# A nanobody at the helical face of HPr

The starting design is a 121-residue nanobody whose three binding loops, CDR1 to CDR3, rest mainly on a helical stretch of the bacterial phosphocarrier protein HPr.

Target sequence: MIRKKFVINAKYGVHLRPAVRIYEAIKDSRSKVEIKKDDNVVDARSTLGIITLNILPGDTIEIIVNGPDEQEVIERLTNLIEYQRLGEEDDN

Starting nanobody: QVQLQESGGGLVQAGGSLRLSCTYSGQTLSILRLGWFRQAPGKERETVATIYWLSLTTQYADAVKGRFTISRDNAKDTVYLEMNSLKPEDTAVYYCASRGFSRPRGPFDNWGQGTQVTVSS

Structure prediction before any mutation:
């Protein structure tokens, strides 16, 4: 099991497009993936769940990954969140 | 695209040490995982050591644990394989290879040309 905290730097936080990108990054994984903000935990495979966390710029989230490919999942999410700013440059 | 170039191979006596270098260039943030592989004559290619690009988490084949170390030096755009306590069985062509984010659990599909390591008894 891997736990990693991220500070969200995307300009509009985690709205529908970033939520879809998170899902796409992990959809084929064999691991359970959860996103925690404060006391609220959601399934990362639920884009509606992610949106309900109301993640804003500057918020800290914790991603929790448990499974056989957990290291690859964390690598993919670290690249998406920290290095691609949730794909912000591909937005209109 | 990422380009990989191995160097540092050569002839060394058993019990000796050698450091291989894999110099990388191009879009390095496209790398998920990089590894060293080897192929001896008449044998299938095998994994030696791997490193995850961002986390730097390492994995080693049982045959090399405690003797070989993989590391990344960002300042020199190089991944190293430090080989200690070398044995004749370590004689092979050593390859550096990477994989990206395009396929889940996909194979290493980006290869260098290889460098020969020969360990004499």
């Amino acid at each position: 099991m891997i736990r990693k905290k991220f500070v969200i730097n995307a300009k509009y936080g985690v709205h529908l497009r970033p939520a879809v990108r998170i899902y796409e990054a992990i959809k084929d994984s064999r691991s359970k993936v959860e996103i925690k903000k404060d006391d609220n935990v959601v399934d990362a495979r639920s884009t509606l769940g992610i949106i309900t966390l109301n993640i804003l710029p500057g918020d800290t989230i914790e991603i929790i990954v448990n499974g056989p490919d957990e290291q690859e999942v964390i690598e993919r999410l670290t690249n998406l969140i920290e290095y691609q700013r949730l794909g912000e440059e591909d937005d209109n | 695209q990422v380009q990989l170039q191995e160097s540092g191979g050569g002839l060394v006596q058993a019990g000796g040490s050698l450091r291989l270098s894999c110099t990388y260039s191009g879009q390095t943030l496209s790398i998920l995982r990089l590894g060293w592989f080897r192929q001896a004559p008449g044998k299938e290619r095998e994994t030696v050591a791997t490193i995850y690009w961002l986390s730097l988490t390492t994995q080693y084949a049982d045959a090399v644990k405690g003797r070989f170390t993989i590391s990344r030096d960002n300042a020199k755009d190089t991944v190293y394989l430090e080989m200690n306590s070398l044995k004749p069985e370590d004689t092979a062509v050593y390859y550096c290879a990477s994989r990206g984010f395009s396929r889940p659990r996909g194979p290493f599909d980006n290869w260098g040309q290889g460098t020969q390591v020969t360990v004499s008894s």

Numbering runs sequentially along each chain, without an antibody scheme. All structures and binding effects here are computed predictions, not measurements.

In CDR1, L29 touches HPr's Y83, and L32 lies against its E72, E75 and R76. CDR2 surrounds the target's E75, hydrogen-bonding to it through the backbone of W53, L54 and S55. In CDR3, R99 forms a salt bridge with HPr's E72, F101 and R103 make backbone hydrogen bonds to its R76, and P104 and R105 reach the target loops holding D28 and D69.

Each round makes one or more replacements in the running best, initially this design, and is judged against it.

## CDR2 and the neighboring loops

Problem 1. What does S55Q do in CDR2?

Solution. It is predicted to leave the stability of the complex about the same, and serine stays. The longer glutamine gives up serine's side-chain hydrogen bonds to HPr's Q71 and E75, but bonds to T78, packs against I74 and keeps the backbone bond. The exchange appears roughly even.

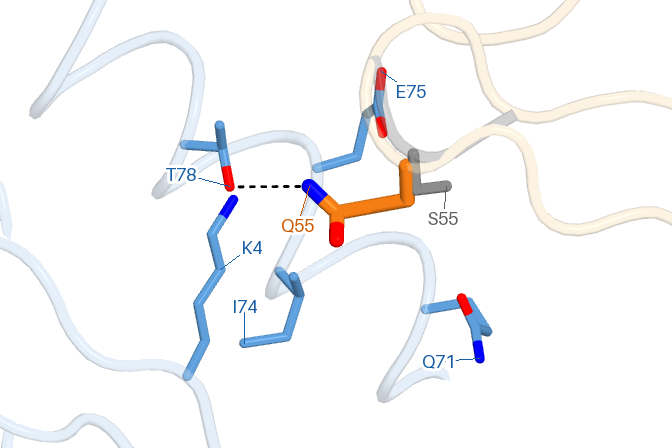
S55Q near HPr's Q71, I74, E75 and T78, with the old side chain gray, the new one orange and target residues blue. These views use one predicted model apiece and draw its polar contacts as dashes; the text goes by what most predictions agree on, which may be fewer bonds.

Problem 2. What follows from L32Y, L54V and P104R, one in each loop?

Solution. Together they are predicted to destabilize the complex greatly, and all are dropped. The original residues touch HPr around E72, T78 and D28, respectively. The variant has no reliable pose, and no single replacement can be blamed.

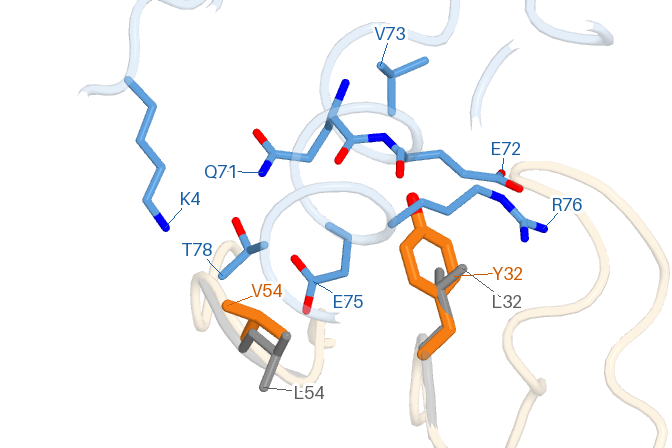
L32Y and L54V, overlaid on the earlier pose, near HPr's E72, E75, R76 and T78.

## CDR3 and the acidic patch

Problem 3. How does P104Y in CDR3 fare?

Solution. It is predicted to stabilize the complex and enters the running best. Proline touches only HPr's D28, whereas tyrosine also packs against S29, D69, E72 and R76, hydrogen-bonding to S29 and D69. A broad ring with a polar tip seems to suit this polar surface, even though the nanobody's R105 loses its salt bridge to D69.

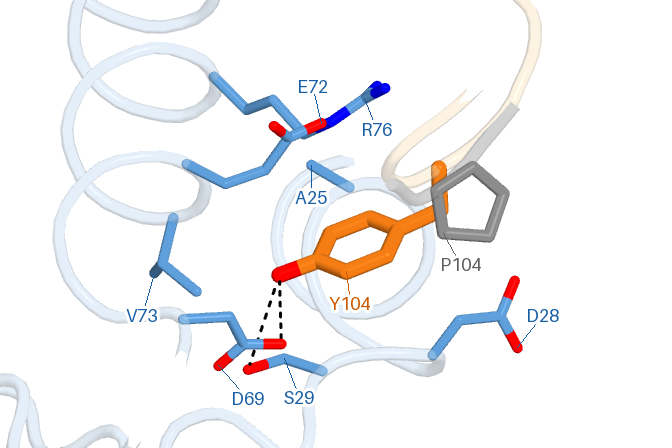
P104Y among HPr's D28, S29, D69, E72 and R76.

Problem 4. What happens with R99H, in the same loop?

Solution. A large destabilization is predicted, so arginine stays. Its salt bridge with HPr's E72 disappears, and the shorter, mostly neutral histidine only grazes E72 and R76. The bridge probably outweighs any repulsion between arginine and the target's R76.

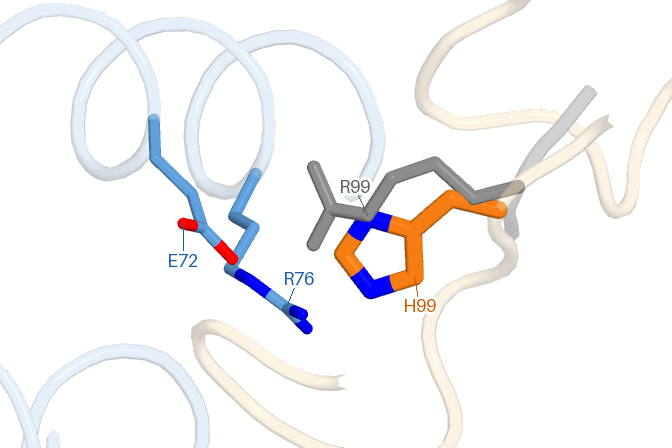
R99H beside HPr's E72 and R76.

## CDR2 along the helix

Problem 5. What is the effect of S55G?

Solution. This replacement is predicted to destabilize the complex severely and is discarded. No dependable pose emerges. Glycine cannot make serine's side-chain bonds to HPr's Q71 and E75 and, unlike glutamine, offers nothing in exchange. It may also loosen the loop.

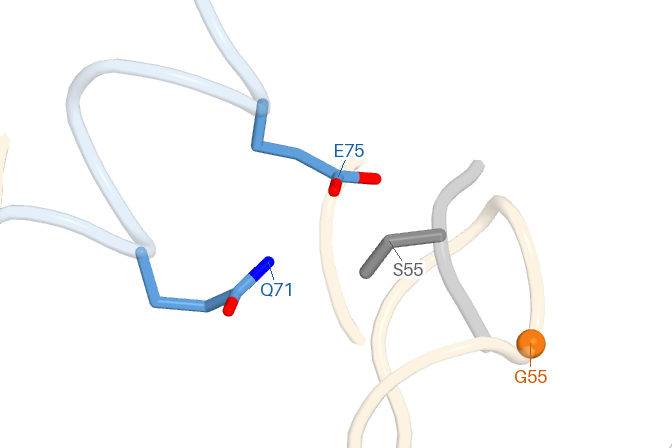
S55G, overlaid on the earlier pose, near HPr's Q71 and E75.

Problem 6. How do Y52G, W53S and L54V act together?

Solution. The trio is predicted to destabilize the complex sharply and is not kept. All shrink side chains in the segment lying along HPr from Q71 to Y83, which may cost packing and loop shape. The variant cannot be placed with confidence, and the individual effects remain unknown.

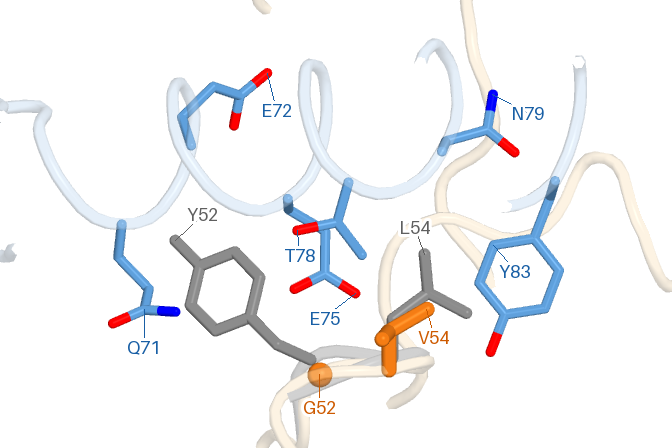
Y52G and L54V, overlaid on the earlier pose, near HPr's Q71, E72, E75, T78 and Y83.

Problem 7. What about Y52H alone?

Solution. Histidine is predicted to destabilize the complex strongly, and tyrosine stays. Tyrosine packs against HPr's Q71 and E75, while the variant finds no convincing pose. The smaller, more polar ring may cover those side chains too poorly.

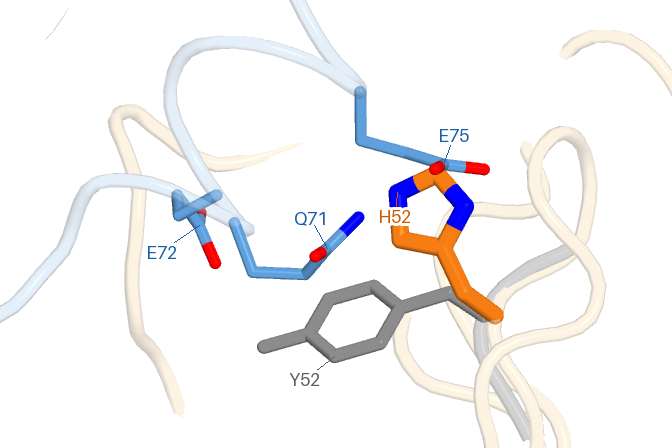
Y52H, overlaid on the earlier pose, near HPr's Q71, E72 and E75.

Problem 8. And Y52L?

Solution. The prediction is again a large destabilization, with no trustworthy pose, and leucine is set aside. It is hydrophobic but lacks tyrosine's flat face for resting on HPr's Q71 and E75. Taken with histidine, this suggests a need for a large aromatic ring.

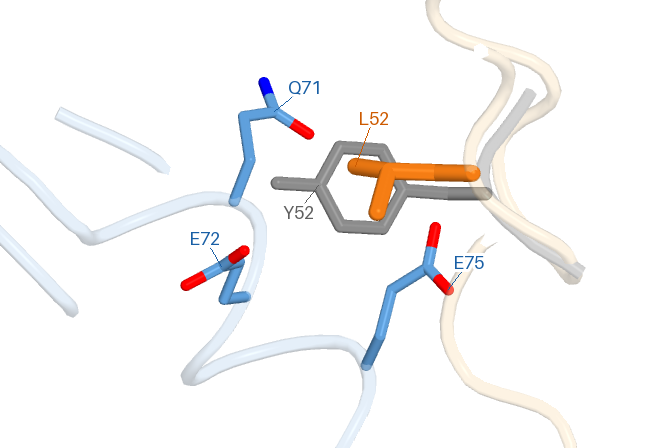
Y52L beside HPr's Q71, E72 and E75.

Problem 9. What comes of L54Y?

Solution. Predicted stability hardly moves, so leucine remains. Tyrosine keeps the backbone bond to HPr's E75 and the packing against E75, T78, N79 and Y83. It adds a hydrogen bond to N79, as does the backbone of the nanobody's L29, without evident benefit.

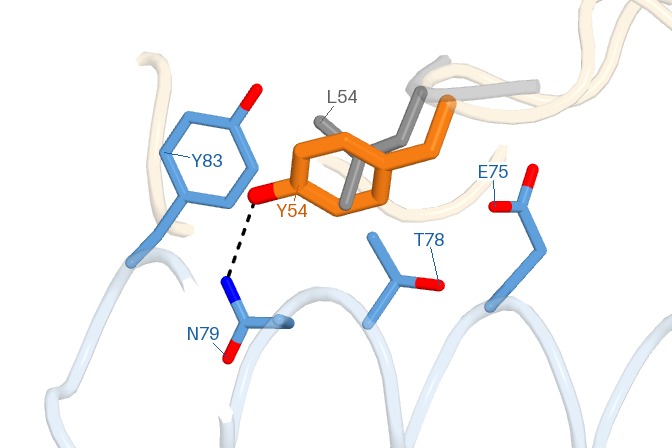
L54Y near HPr's E75, T78, N79 and Y83.

Problem 10. What does L54S do at that position?

Solution. It is predicted neither to stabilize nor to destabilize the complex appreciably, and is not adopted. Serine trades leucine's packing for hydrogen bonds to HPr's E75 and Y83, while neighboring contacts rearrange. The backbone bond to E75 persists and may matter more than side-chain size.

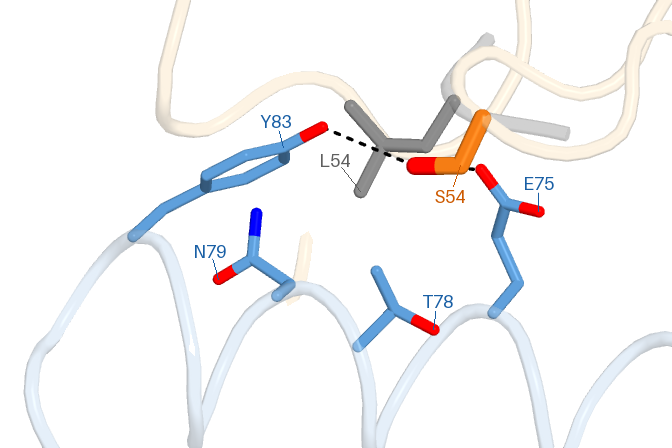
L54S near HPr's E75, T78, N79 and Y83.

Problem 11. How does the complex respond to Y52W?

Solution. Tryptophan is predicted to stabilize it and is carried forward. In the running best, tyrosine packs against HPr's Q71 and E75; the double ring covers E72 too, supporting the case for a broad aromatic face. CDR3 also adjusts: R105 regains its salt bridge to the target's D69, while Y104 loses its hydrogen bonds to S29 and D69.

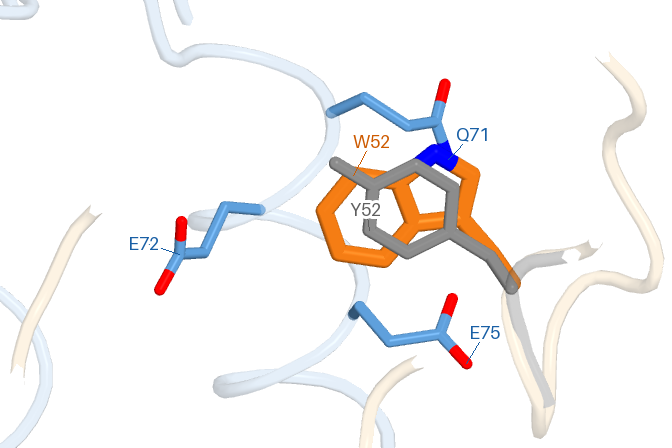
Y52W against HPr's Q71, E72 and E75.

Problem 12. What results from L54R and S55T in CDR2, combined with R105G in CDR3?

Solution. The set is predicted to stabilize the complex, and all three join the running best. R54 packs against HPr's T78, N79 and Y83 and hydrogen-bonds to N79. T55 loses serine's bond to Q71 but keeps those to E75 and packs against E75 and T78.

G105 retains only the backbone bond to HPr's E72, giving up arginine's contacts with D28 and D69 but also its closeness to the like-charged R30. Better packing or reduced repulsion could contribute, though no replacement can be credited separately.

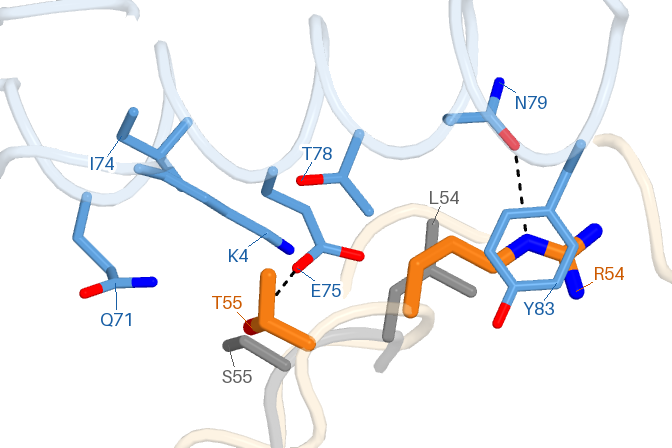
L54R and S55T near HPr's E75, T78, N79 and Y83.

Problem 13. What does T55N change?

Solution. It is predicted to destabilize the complex heavily, so threonine stays. Threonine bonds to HPr's E75 and packs against E75 and T78, whereas asparagine yields no credible pose. Since the longer glutamine is tolerated in round 1, size alone is an unlikely cause, and the contacts leave the result unexplained.

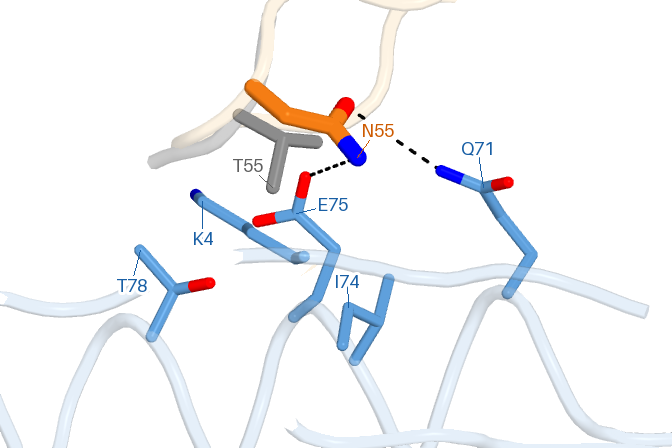
T55N near HPr's Q71, I74, E75 and T78.

## CDR3 around the target's R76

Problem 14. What is the effect of S102D?

Solution. Predicted stability is essentially unchanged, and serine is retained. Both residues merely brush HPr's R76, so the new negative charge is probably too peripheral to form a useful pair.

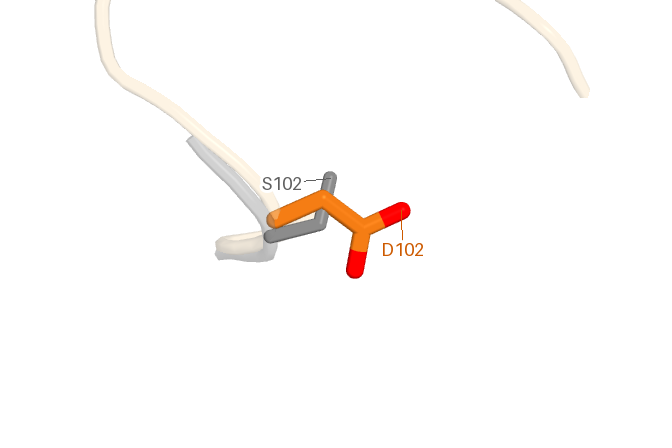
S102D, with no target residue close enough to be drawn.

Problem 15. How does Y104A fare?

Solution. Alanine is predicted to destabilize the complex and is not kept. By now tyrosine hydrogen-bonds to the backbone of HPr's A25 and packs against A25, D28, S29, D69, E72, V73 and R76. Alanine makes only faint contact with D28, E72 and R76, suggesting that the ring's coverage matters.

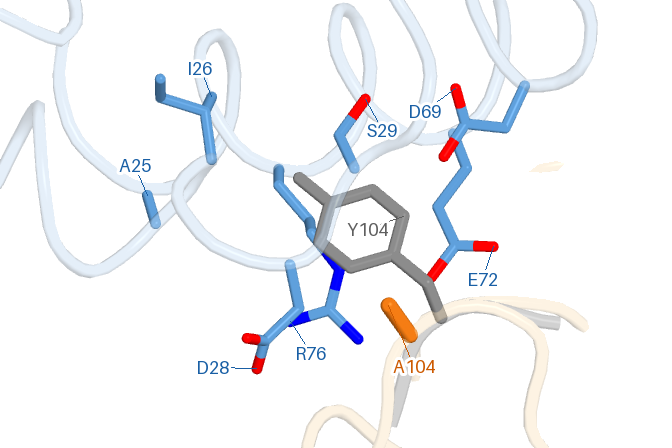
Y104A near HPr's A25, D28, S29, D69, E72 and R76.

Problem 16. What happens with F101R?

Solution. The complex is predicted to be destabilized, so phenylalanine remains. Arginine keeps the backbone bond to HPr's R76 and the contact with N79, but no longer packs against R76. An aromatic face probably suits that positive side chain better than another positive charge does.

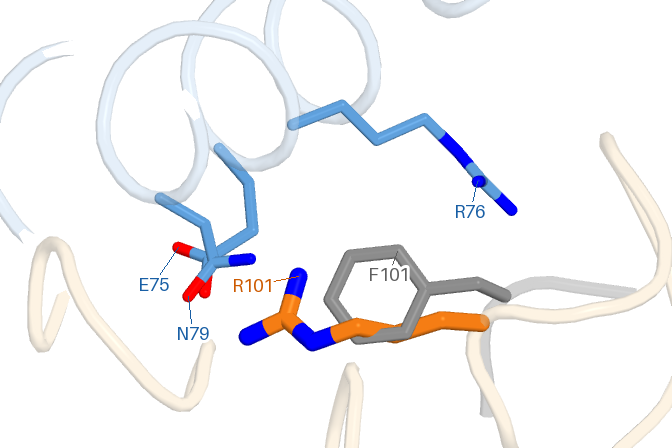
F101R near HPr's E75, R76 and N79.

Problem 17. What does Y104E do?

Solution. Glutamate is predicted to destabilize the complex greatly, and tyrosine stays. It gains a salt bridge with HPr's R76, but loses the contacts with A25 and V73 and sits close to the acidic D69 and E72. Repulsion may explain why the predicted loss exceeds that with alanine.

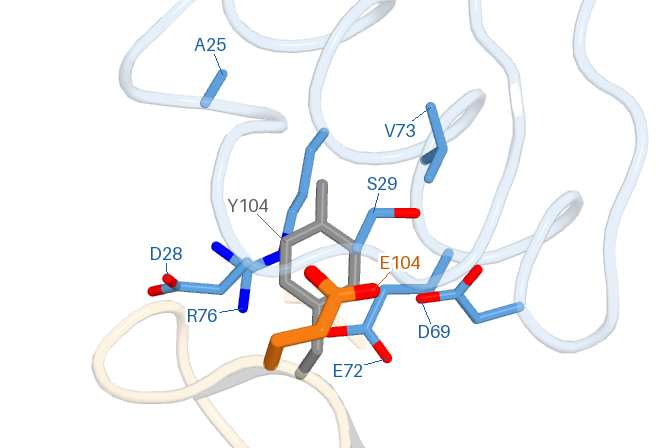
Y104E among HPr's D28, S29, D69, E72 and R76.

## The whole interface

The overall best is the design from round 12, carrying Y52W, L54R, S55T, P104Y and R105G. It is predicted to form a far more stable complex than the starting design, with a confidently modelled interface.

Final nanobody: QVQLQESGGGLVQAGGSLRLSCTYSGQTLSILRLGWFRQAPGKERETVATIWWRTLTTQYADAVKGRFTISRDNAKDTVYLEMNSLKPEDTAVYYCASRGFSRYGGPFDNWGQGTQVTVSS

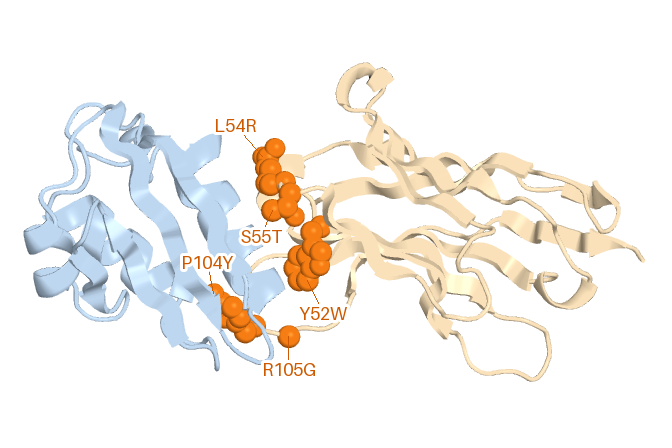
The final complex, with HPr pale blue, the nanobody pale orange and side chains that differ from the start as orange spheres.

The predictions favor a binder that covers HPr's polar surface with aromatic rings: tryptophan at 52 over the target's Q71, E72 and E75, phenylalanine at 101 against R76, and tyrosine at 104 between the helices and adjoining loops. They also favor arginine at 99, paired with HPr's E72. Backbone hydrogen bonds run from nanobody positions 53 to 55 to the target's E75, from 101 and 103 to R76, and from 105 to E72.

Position 54 accepts varied side chains, and 102 tolerates aspartate. Position 55 is more selective, accepting serine, glutamine or threonine. The support for R54, T55 and G105 applies only to their combination.

The predictions argue against histidine or leucine at 52, glycine or asparagine at 55, histidine at 99, arginine at 101, and alanine or, especially, glutamate at 104. With acidic and basic target residues so close together, they favor a charge only where it suits the whole neighborhood.